# Fitting a minibinder to sirohydrochlorin cobaltochelatase

The site considered here, on sirohydrochlorin cobaltochelatase from Pseudomonadota, mixes aliphatic side chains with charged and polar ones across helices and strands. A binder must cover the nonpolar surface without stripping water from charges it cannot pair.

Target sequence: MTHDRAVVLFGHGARDPAWAQPMERVRDTLRALAPELGVELAFLEFLAPTLDEAIDALVAHGARRIVIVPMFIARGGHLKNDLPKLVAAACERHPGCEIVQVLAVGEAEPVVAAMASYARQCAMEGDG

Starting 75-residue minibinder: NNSEEEEEEEIIVNIVILLIMMQVLEYLMKHGGLSKKQKKEIREFMKEFKRVVKSQDVEALQELIKKVKKFFLSV

Here is the predicted structure of the unmutated complex.
Amino acid sequence: MTHDRAVVLFGHGARDPAWAQPMERVRDTLRALAPELGVELAFLEFLAPTLDEAIDALVAHGARRIVIVPMFIARGGHLKNDLPKLVAAACERHPGCEIVQVLAVGEAEPVVAAMASYARQCAMEGDG
Amino acid sequence: NNSEEEEEEEIIVNIVILLIMMQVLEYLMKHGGLSKKQKKEIREFMKEFKRVVKSQDVEALQELIKKVKKFFLSV
């Protein structure tokens, strides 16, 4: 199925592929809720696909707009500098596709609230 | 049409935000000492989420985010 619009859920990756399972759950849920949207994972290191591979595949399947959602608490250090360069290079490879990155999910205030509630629950576990 | 493209980007971002919030809500349902009323609220949020995603209405998505955020801050 071709998808004009797509999302890349972009994570760091880890040597243990089980680290991808929460992102896989987000991908699968989003695909079920919005079947018109292309949804792919991508990883900086250790796991396939890379960001370039995910973007290239989405464009090959018809994407004309891709939103890259960094699945991080924050865009710190090396990722802050590296991701814009990767996006710029992808734009040059795919001039017919609009490719944008948004803030890391951990920077969204509603996600901060969710993380605080989770942490509170863990600290209060057993209280009833 | 720039505002139309910005609205569609906002729809995608809000859906992803809500998906993350729903994962935390699901965790709270299974592990939390939530009241019966709070559990009912979570189930209503999940039902509303499915409907609002299909509508692709930015204002409805943002309103649901606001409601769920208030719920997180209340627990």
């Amino acid at each position: 199925m071709t998808h004009d619009r797509a999302v890349v859920l972009f994570g760091h990756g880890a040597r243990d592929p089980a680290w991808a399972q929460p992102m896989e759950r987000v991908r699968d849920t989003l695909r079920a809720l919005a079947p018109e949207l292309g949804v792919e994972l991508a990883f900086l290191e250790f796991l396939a696909p890379t960001l370039d591979e995910a973007i290239d595949a989405l464009v090959a399947h018809g994407a004309r707009r891709i939103v890259i959602v960094p699945m991080f608490i924050a865009r710190g250090g090396h990722l802050k500098n590296d991701l814009p360069k990767l996006v710029a290079a992808a734009c040059e490879r795919h001039p017919g596709c609009e490719i944008v990155q948004v803030l890391a999910v951990g920077e969204a205030e509603p996600v901060v609230a969710a993380m605080a509630s989770y942490a509170r629950q863990c600290a209060m576990e057993g209280d009833g | 049409n720039n505002s139309e493209e910005e609205e569609e980007e906002e729809i995608i971002v809000n859906i992803v935000i809500l998906l993350i919030m729903m994962q935390v809500l699901e965790y709270l349902m299974k592990h939390g000492g939530l009241s019966k009323k709070q559990k009912k609220e979570i189930r209503e949020f999940m039902k509303e989420f499915k409907r609002v995603v299909k509508s692709q209405d930015v204002e409805a998505l943002q309103e649901l985010i606001k409601k769920v955020k208030k719920f997180f801050l209340s627990v």

All structures and binding changes here are computed predictions, not measurements. Each round mutates the current lead, initially the starting binder, which the model cannot place reliably on the target.

## 1. Lys69Phe/Phe72Met

Against the current lead, Lys69Phe/Phe72Met likely loses on predicted binding. Both mutations lie in the binder's third helix, but neither design docks convincingly, so contacts offer no explanation.

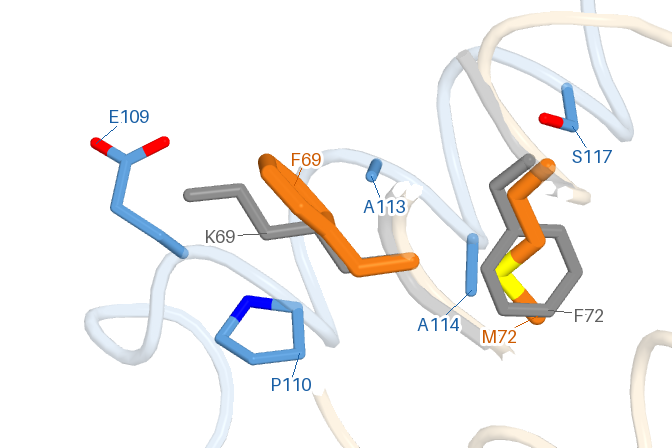
Lys69Phe/Phe72Met near target Glu109, Pro110, Ala113, Ala114 and Ser117, with old side chains gray, new ones orange and target residues blue. In every panel, a dashed line is a polar contact in that particular model; the description keeps to bonds found in a majority of the models.

## 2. Ile17Met/Gln23Asn

Predicted affinity after Ile17Met/Gln23Asn stands below the lead's. These first-helix mutations remove a branch and shorten an amide side chain, and placement remains uncertain.

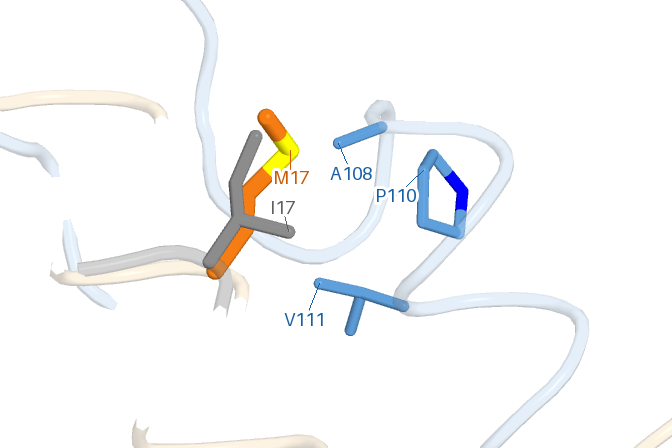
Ile17Met near target Ala108, Pro110 and Val111.

## 3. His31Thr

The His31Thr variant seems, in the model, to bind about as strongly as the lead. The threonine, late in the first helix, only grazes target Gln121 and Glu125, and is not kept.

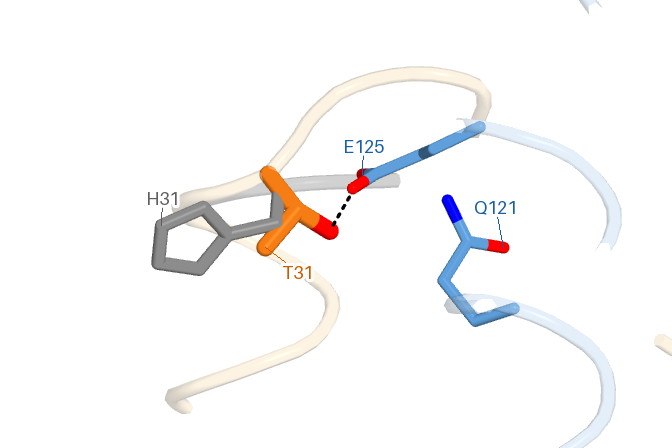
His31Thr near target Gln121 and Glu125.

## 4. Glu9Phe/Met21Phe

Glu9Phe/Met21Phe likely loses to the lead on computed binding. Two added aromatic rings on the first helix still yield no dependable pose, and the starting binder remains the lead.

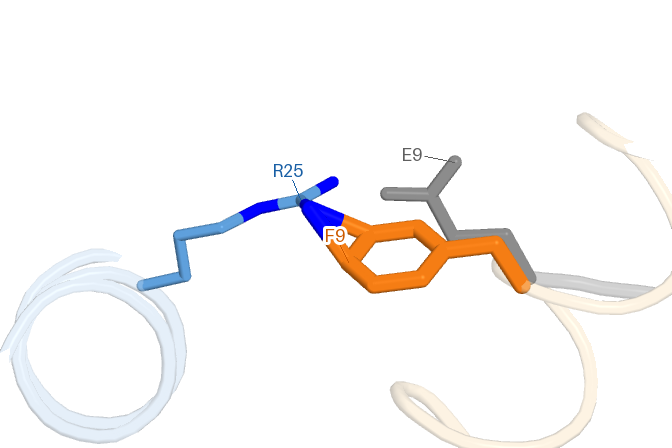
Glu9Phe near target Arg25, with the old binder laid onto the new pose.

## 5. Leu19Ile

Predicted affinity after Leu19Ile stands above the lead's, and the mutation is kept. Where leucine had no reliable placement, isoleucine rests against Val26, Thr29, Leu30 and Leu33 of a target helix. The two are isomers, so shape is the probable cause: branching nearer the backbone may fit this largely aliphatic patch better.

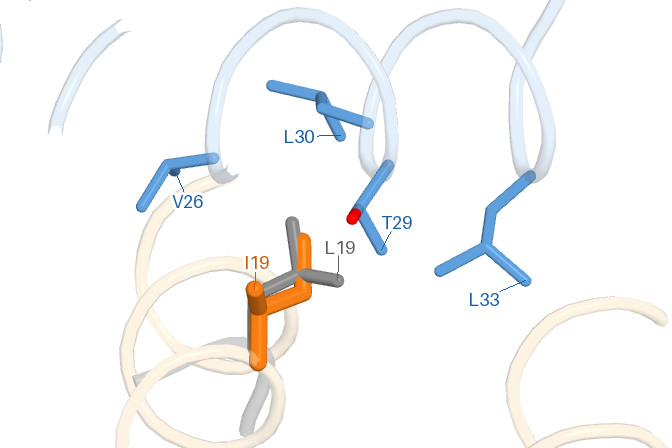
Leu19Ile with target Val26, Thr29, Leu30 and Leu33.

## 6. Leu28Met/Gly33Phe

The Leu28Met/Gly33Phe variant appears to bind more strongly than the lead in the model, and replaces it. Methionine keeps leucine's contact with target Gln121. In the binder's following loop, glycine only brushed Gln121, whereas phenylalanine lies against target Met124 and Glu125. That added coverage may outweigh binder Ile12 losing target Leu37, although neither mutation is isolated.

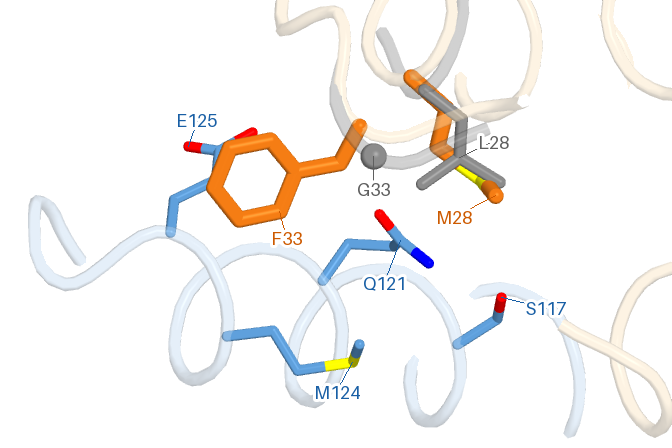
Leu28Met/Gly33Phe with target Ser117, Gln121, Met124 and Glu125.

## 7. Leu34Lys/Phe72Tyr

Against the lead, Leu34Lys/Phe72Tyr likely loses on predicted binding. The loop lysine hydrogen-bonds to target Gln121, which leucine hardly reached. Tyrosine retains phenylalanine's contacts with target Ala114 and Ser117 but loses Ala113, and binder Val24 leaves Ala114. New hydrogen bonds, including those from binder Gln23, apparently fail to repay the lost packing.

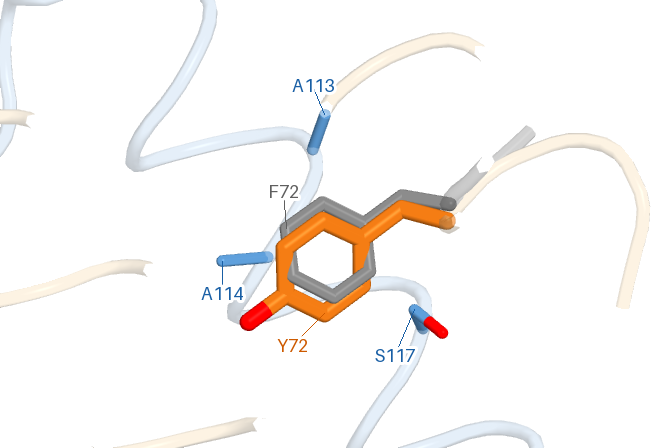
Phe72Tyr with target Ala113, Ala114 and Ser117.

## 8. Met28Thr

Computed affinity after Met28Thr stands level with the lead's. Threonine still touches target Gln121 and adds a hydrogen bond to it, perhaps merely replacing one to water. Methionine stays.

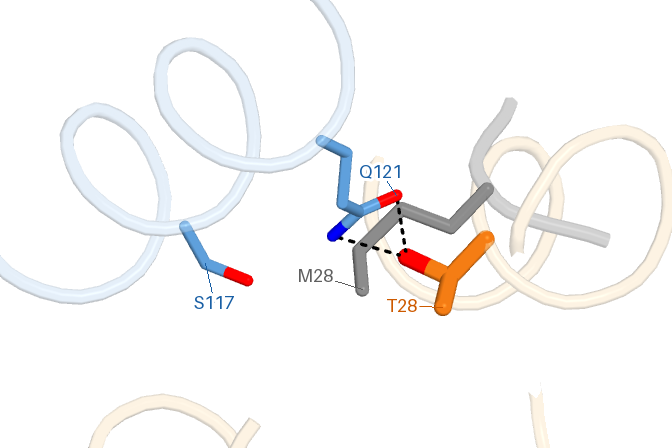
Met28Thr with target Ser117 and Gln121.

## 9. Glu9Leu/Phe72Ile

The Glu9Leu/Phe72Ile variant seems to bind less strongly than the lead in the prediction. Leucine removes a charge close to target Glu98 and shifts from Val100 to Val67 and Val102 of the target, while binder Ile12 loses Val67. Isoleucine keeps the contacts with target Ala113 and Ala114, but trades packing on Ser117 for a backbone hydrogen bond to Arg120. Either mutation could be responsible.

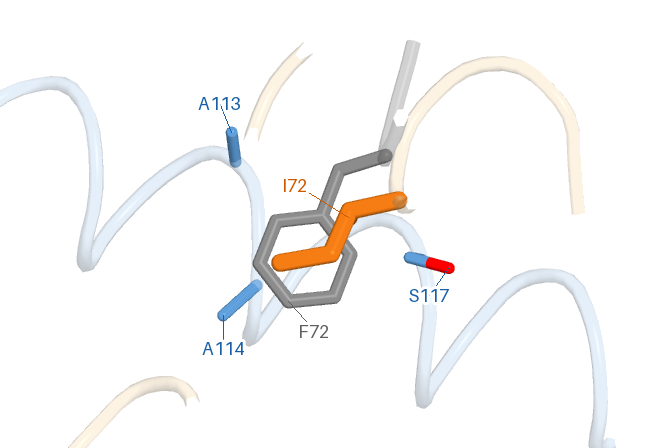
Phe72Ile with target Ala113, Ala114 and Ser117.

## 10. Ile19Leu/Phe72Leu

Ile19Leu/Phe72Leu likely loses to the lead on predicted binding, by a wide margin. Binder Leu19 keeps target Thr29 and Leu30 but releases Val26 and Leu33, consistent with round 5. Binder Leu72 gives up target Ala113 despite a new backbone hydrogen bond to Arg120, so packing thins at both positions.

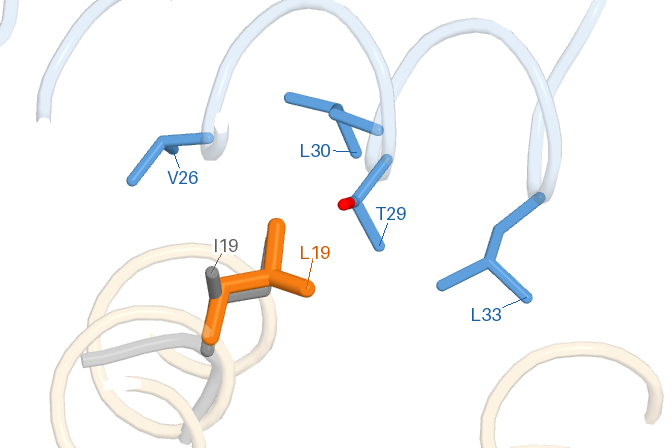
Ile19Leu with target Val26, Thr29, Leu30 and Leu33.

## 11. Tyr27Gln

Predicted affinity after Tyr27Gln stands above the lead's, and glutamine is carried forward. Both side chains lean from the first helix onto target Tyr118, so the contacts do not explain the gain. The slimmer amide may simply be easier to accommodate.

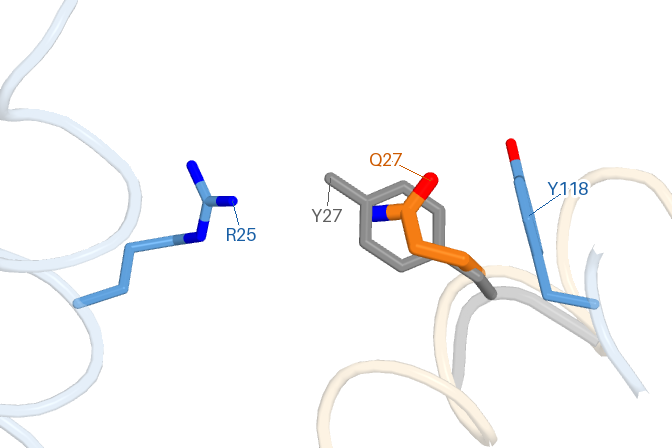
Tyr27Gln with target Arg25 and Tyr118.

## 12. Ile12Glu/Ile65Pro

The Ile12Glu/Ile65Pro variant is expected to bind far less strongly than the lead. Glutamate forms a salt bridge with target Arg5 and touches Leu37, but loses Val67 and brings charge against Val7 on the target's strands. Binder Glu8 also loses its salt bridge to target Arg65. Proline still meets target Pro110, yet may distort the binder's third helix. Both are plausible costs.

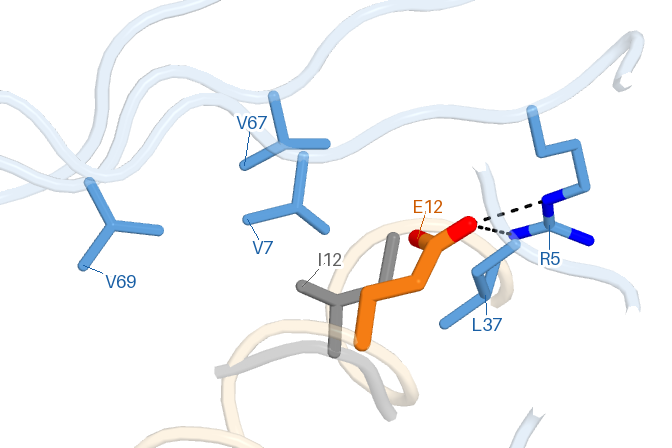
Ile12Glu with target Arg5, Val7, Leu37, Val67 and Val69.

## 13. Ile19Pro/Gln27Leu

Against the lead, Ile19Pro/Gln27Leu likely loses heavily on modelled binding. Leucine preserves the contact with target Tyr118. Proline retains target Val26 and Thr29 but abandons Leu30 and Leu33, and binder Phe49 also leaves Leu33. Lacking a backbone NH, proline in mid-helix is the more natural suspect, though it is not tested alone.

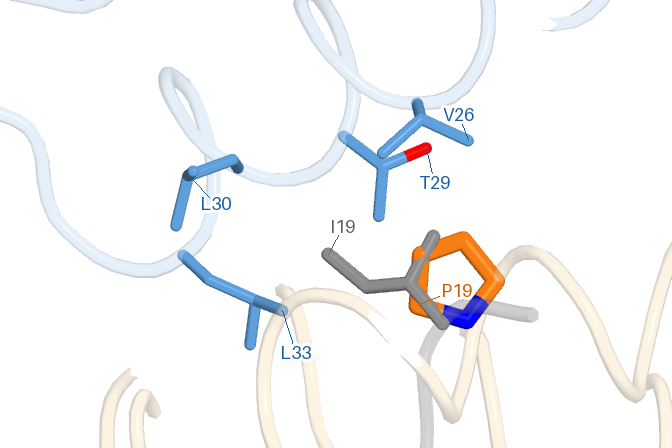
Ile19Pro with target Val26, Thr29, Leu30 and Leu33.

## 14. Gln23Met/Lys69Glu

Predicted affinity after Gln23Met/Lys69Glu stands above the lead's, and both are adopted. Glutamine only skimmed the target, whereas methionine settles against its Pro22, Arg25 and Val26, extending the patch covered by binder Ile19. Lysine hardly reached target Glu109 and Ala113, while glutamate rests on Pro110. Closer packing at either position could account for the gain.

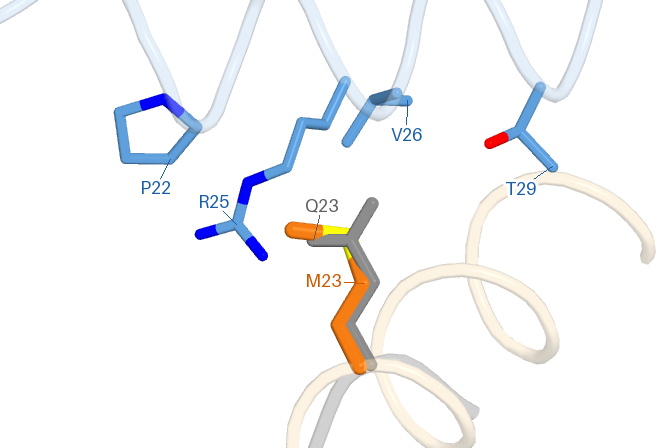
Gln23Met with target Pro22, Arg25, Val26 and Thr29.

## 15. Ile20Val/Gln56Arg

The Ile20Val/Gln56Arg variant seems to bind about as strongly as the lead in the model, and is not adopted. The shorter valine keeps target Val111 but loses Val105. In a binder loop, glutamine scarcely met target Glu36; arginine forms a salt bridge with it, touches Ala34 and hydrogen-bonds to the target's Leu33 backbone. The effects may cancel, or both may be small.

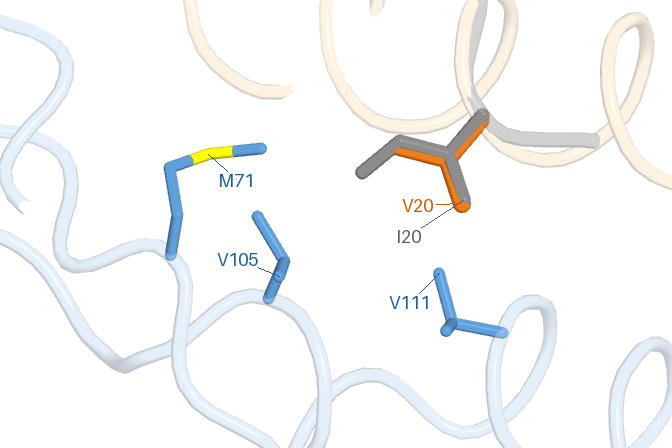
Ile20Val with target Met71, Val105 and Val111.

## 16. Phe72Asp

Phe72Asp likely loses to the lead on predicted binding, and by a large margin. Phenylalanine covers target Ala113, Ala114 and Ser117; with aspartate, no reliable pose remains. A short, charged side chain presumably cannot replace a broad nonpolar ring over these small residues.

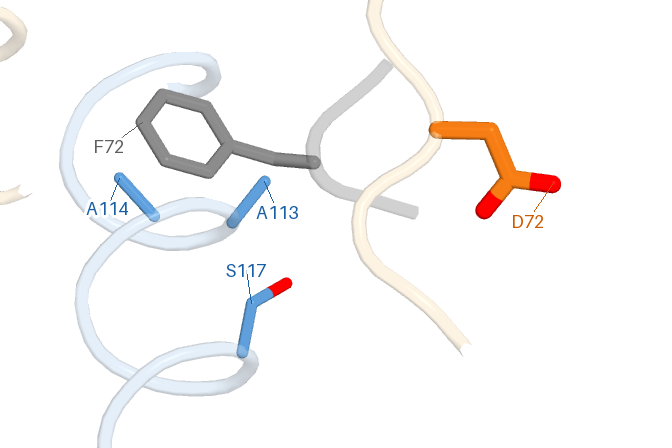
Phe72Asp near target Ala113, Ala114 and Ser117.

## 17. Ile19Thr

Computed affinity after Ile19Thr stands below the lead's. Threonine retains target Thr29 and Leu30 but loses Val26 and Leu33, and binder Val53 also leaves Leu33. Since threonine shares isoleucine's branch point, branching alone appears insufficient without the nonpolar bulk.

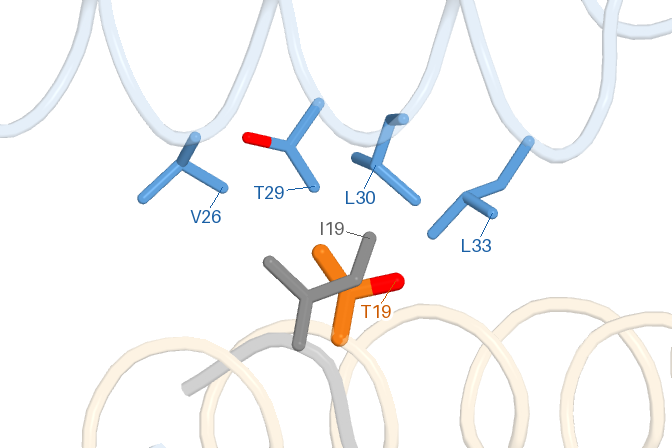
Ile19Thr with target Val26, Thr29, Leu30 and Leu33.

## What the target asks of a binder

The best design is that of round 14, carrying Leu19Ile/Gln23Met/Tyr27Gln/Leu28Met/Gly33Phe/Lys69Glu. Its interface is confidently modelled, and its predicted binding far exceeds that of the start.

Final sequence: NNSEEEEEEEIIVNIVILIIMMMVLEQMMKHGFLSKKQKKEIREFMKEFKRVVKSQDVEALQELIKKVEKFFLSV

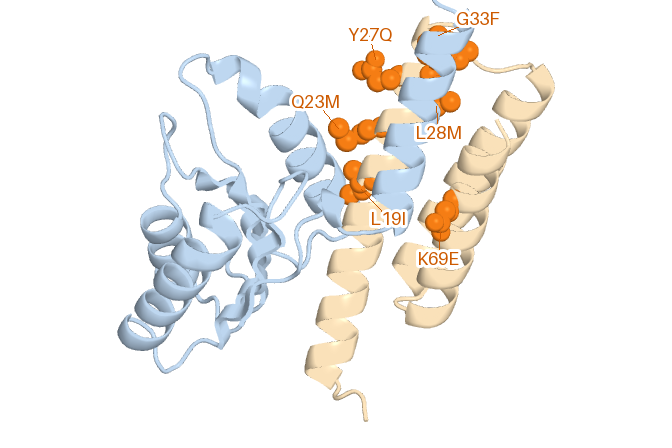
The final complex, with the target pale blue, the binder pale orange and side chains that differ from the start as orange spheres.

The predictions favor a largely nonpolar interface, with the clearest preferences at binder positions 19 and 72. Position 19 suits isoleucine, which alone among the residues tried spans target Val26, Thr29, Leu30 and Leu33. Position 72 suits phenylalanine over target Ala113, Ala114 and Ser117: every variant replacing it fares worse, although only aspartate is tested alone.

Around these, the model prefers glutamine to tyrosine at binder position 27, and accepts methionine or threonine at 28. Binder Met23 and Phe33 extend the packing, though each arrives with a second mutation. Binder Ile12 covers aliphatic residues on the target's strands, Ile17 and Ile20 meet target Val111, and Glu5 and Glu8 pair with target Arg65 and Arg5, respectively.

The predictions argue against charge on the nonpolar patches and, less directly, against proline within the binder's helices. Nor do they favor giving up packing for hydrogen bonds or salt bridges, a trade that at best ties with the lead.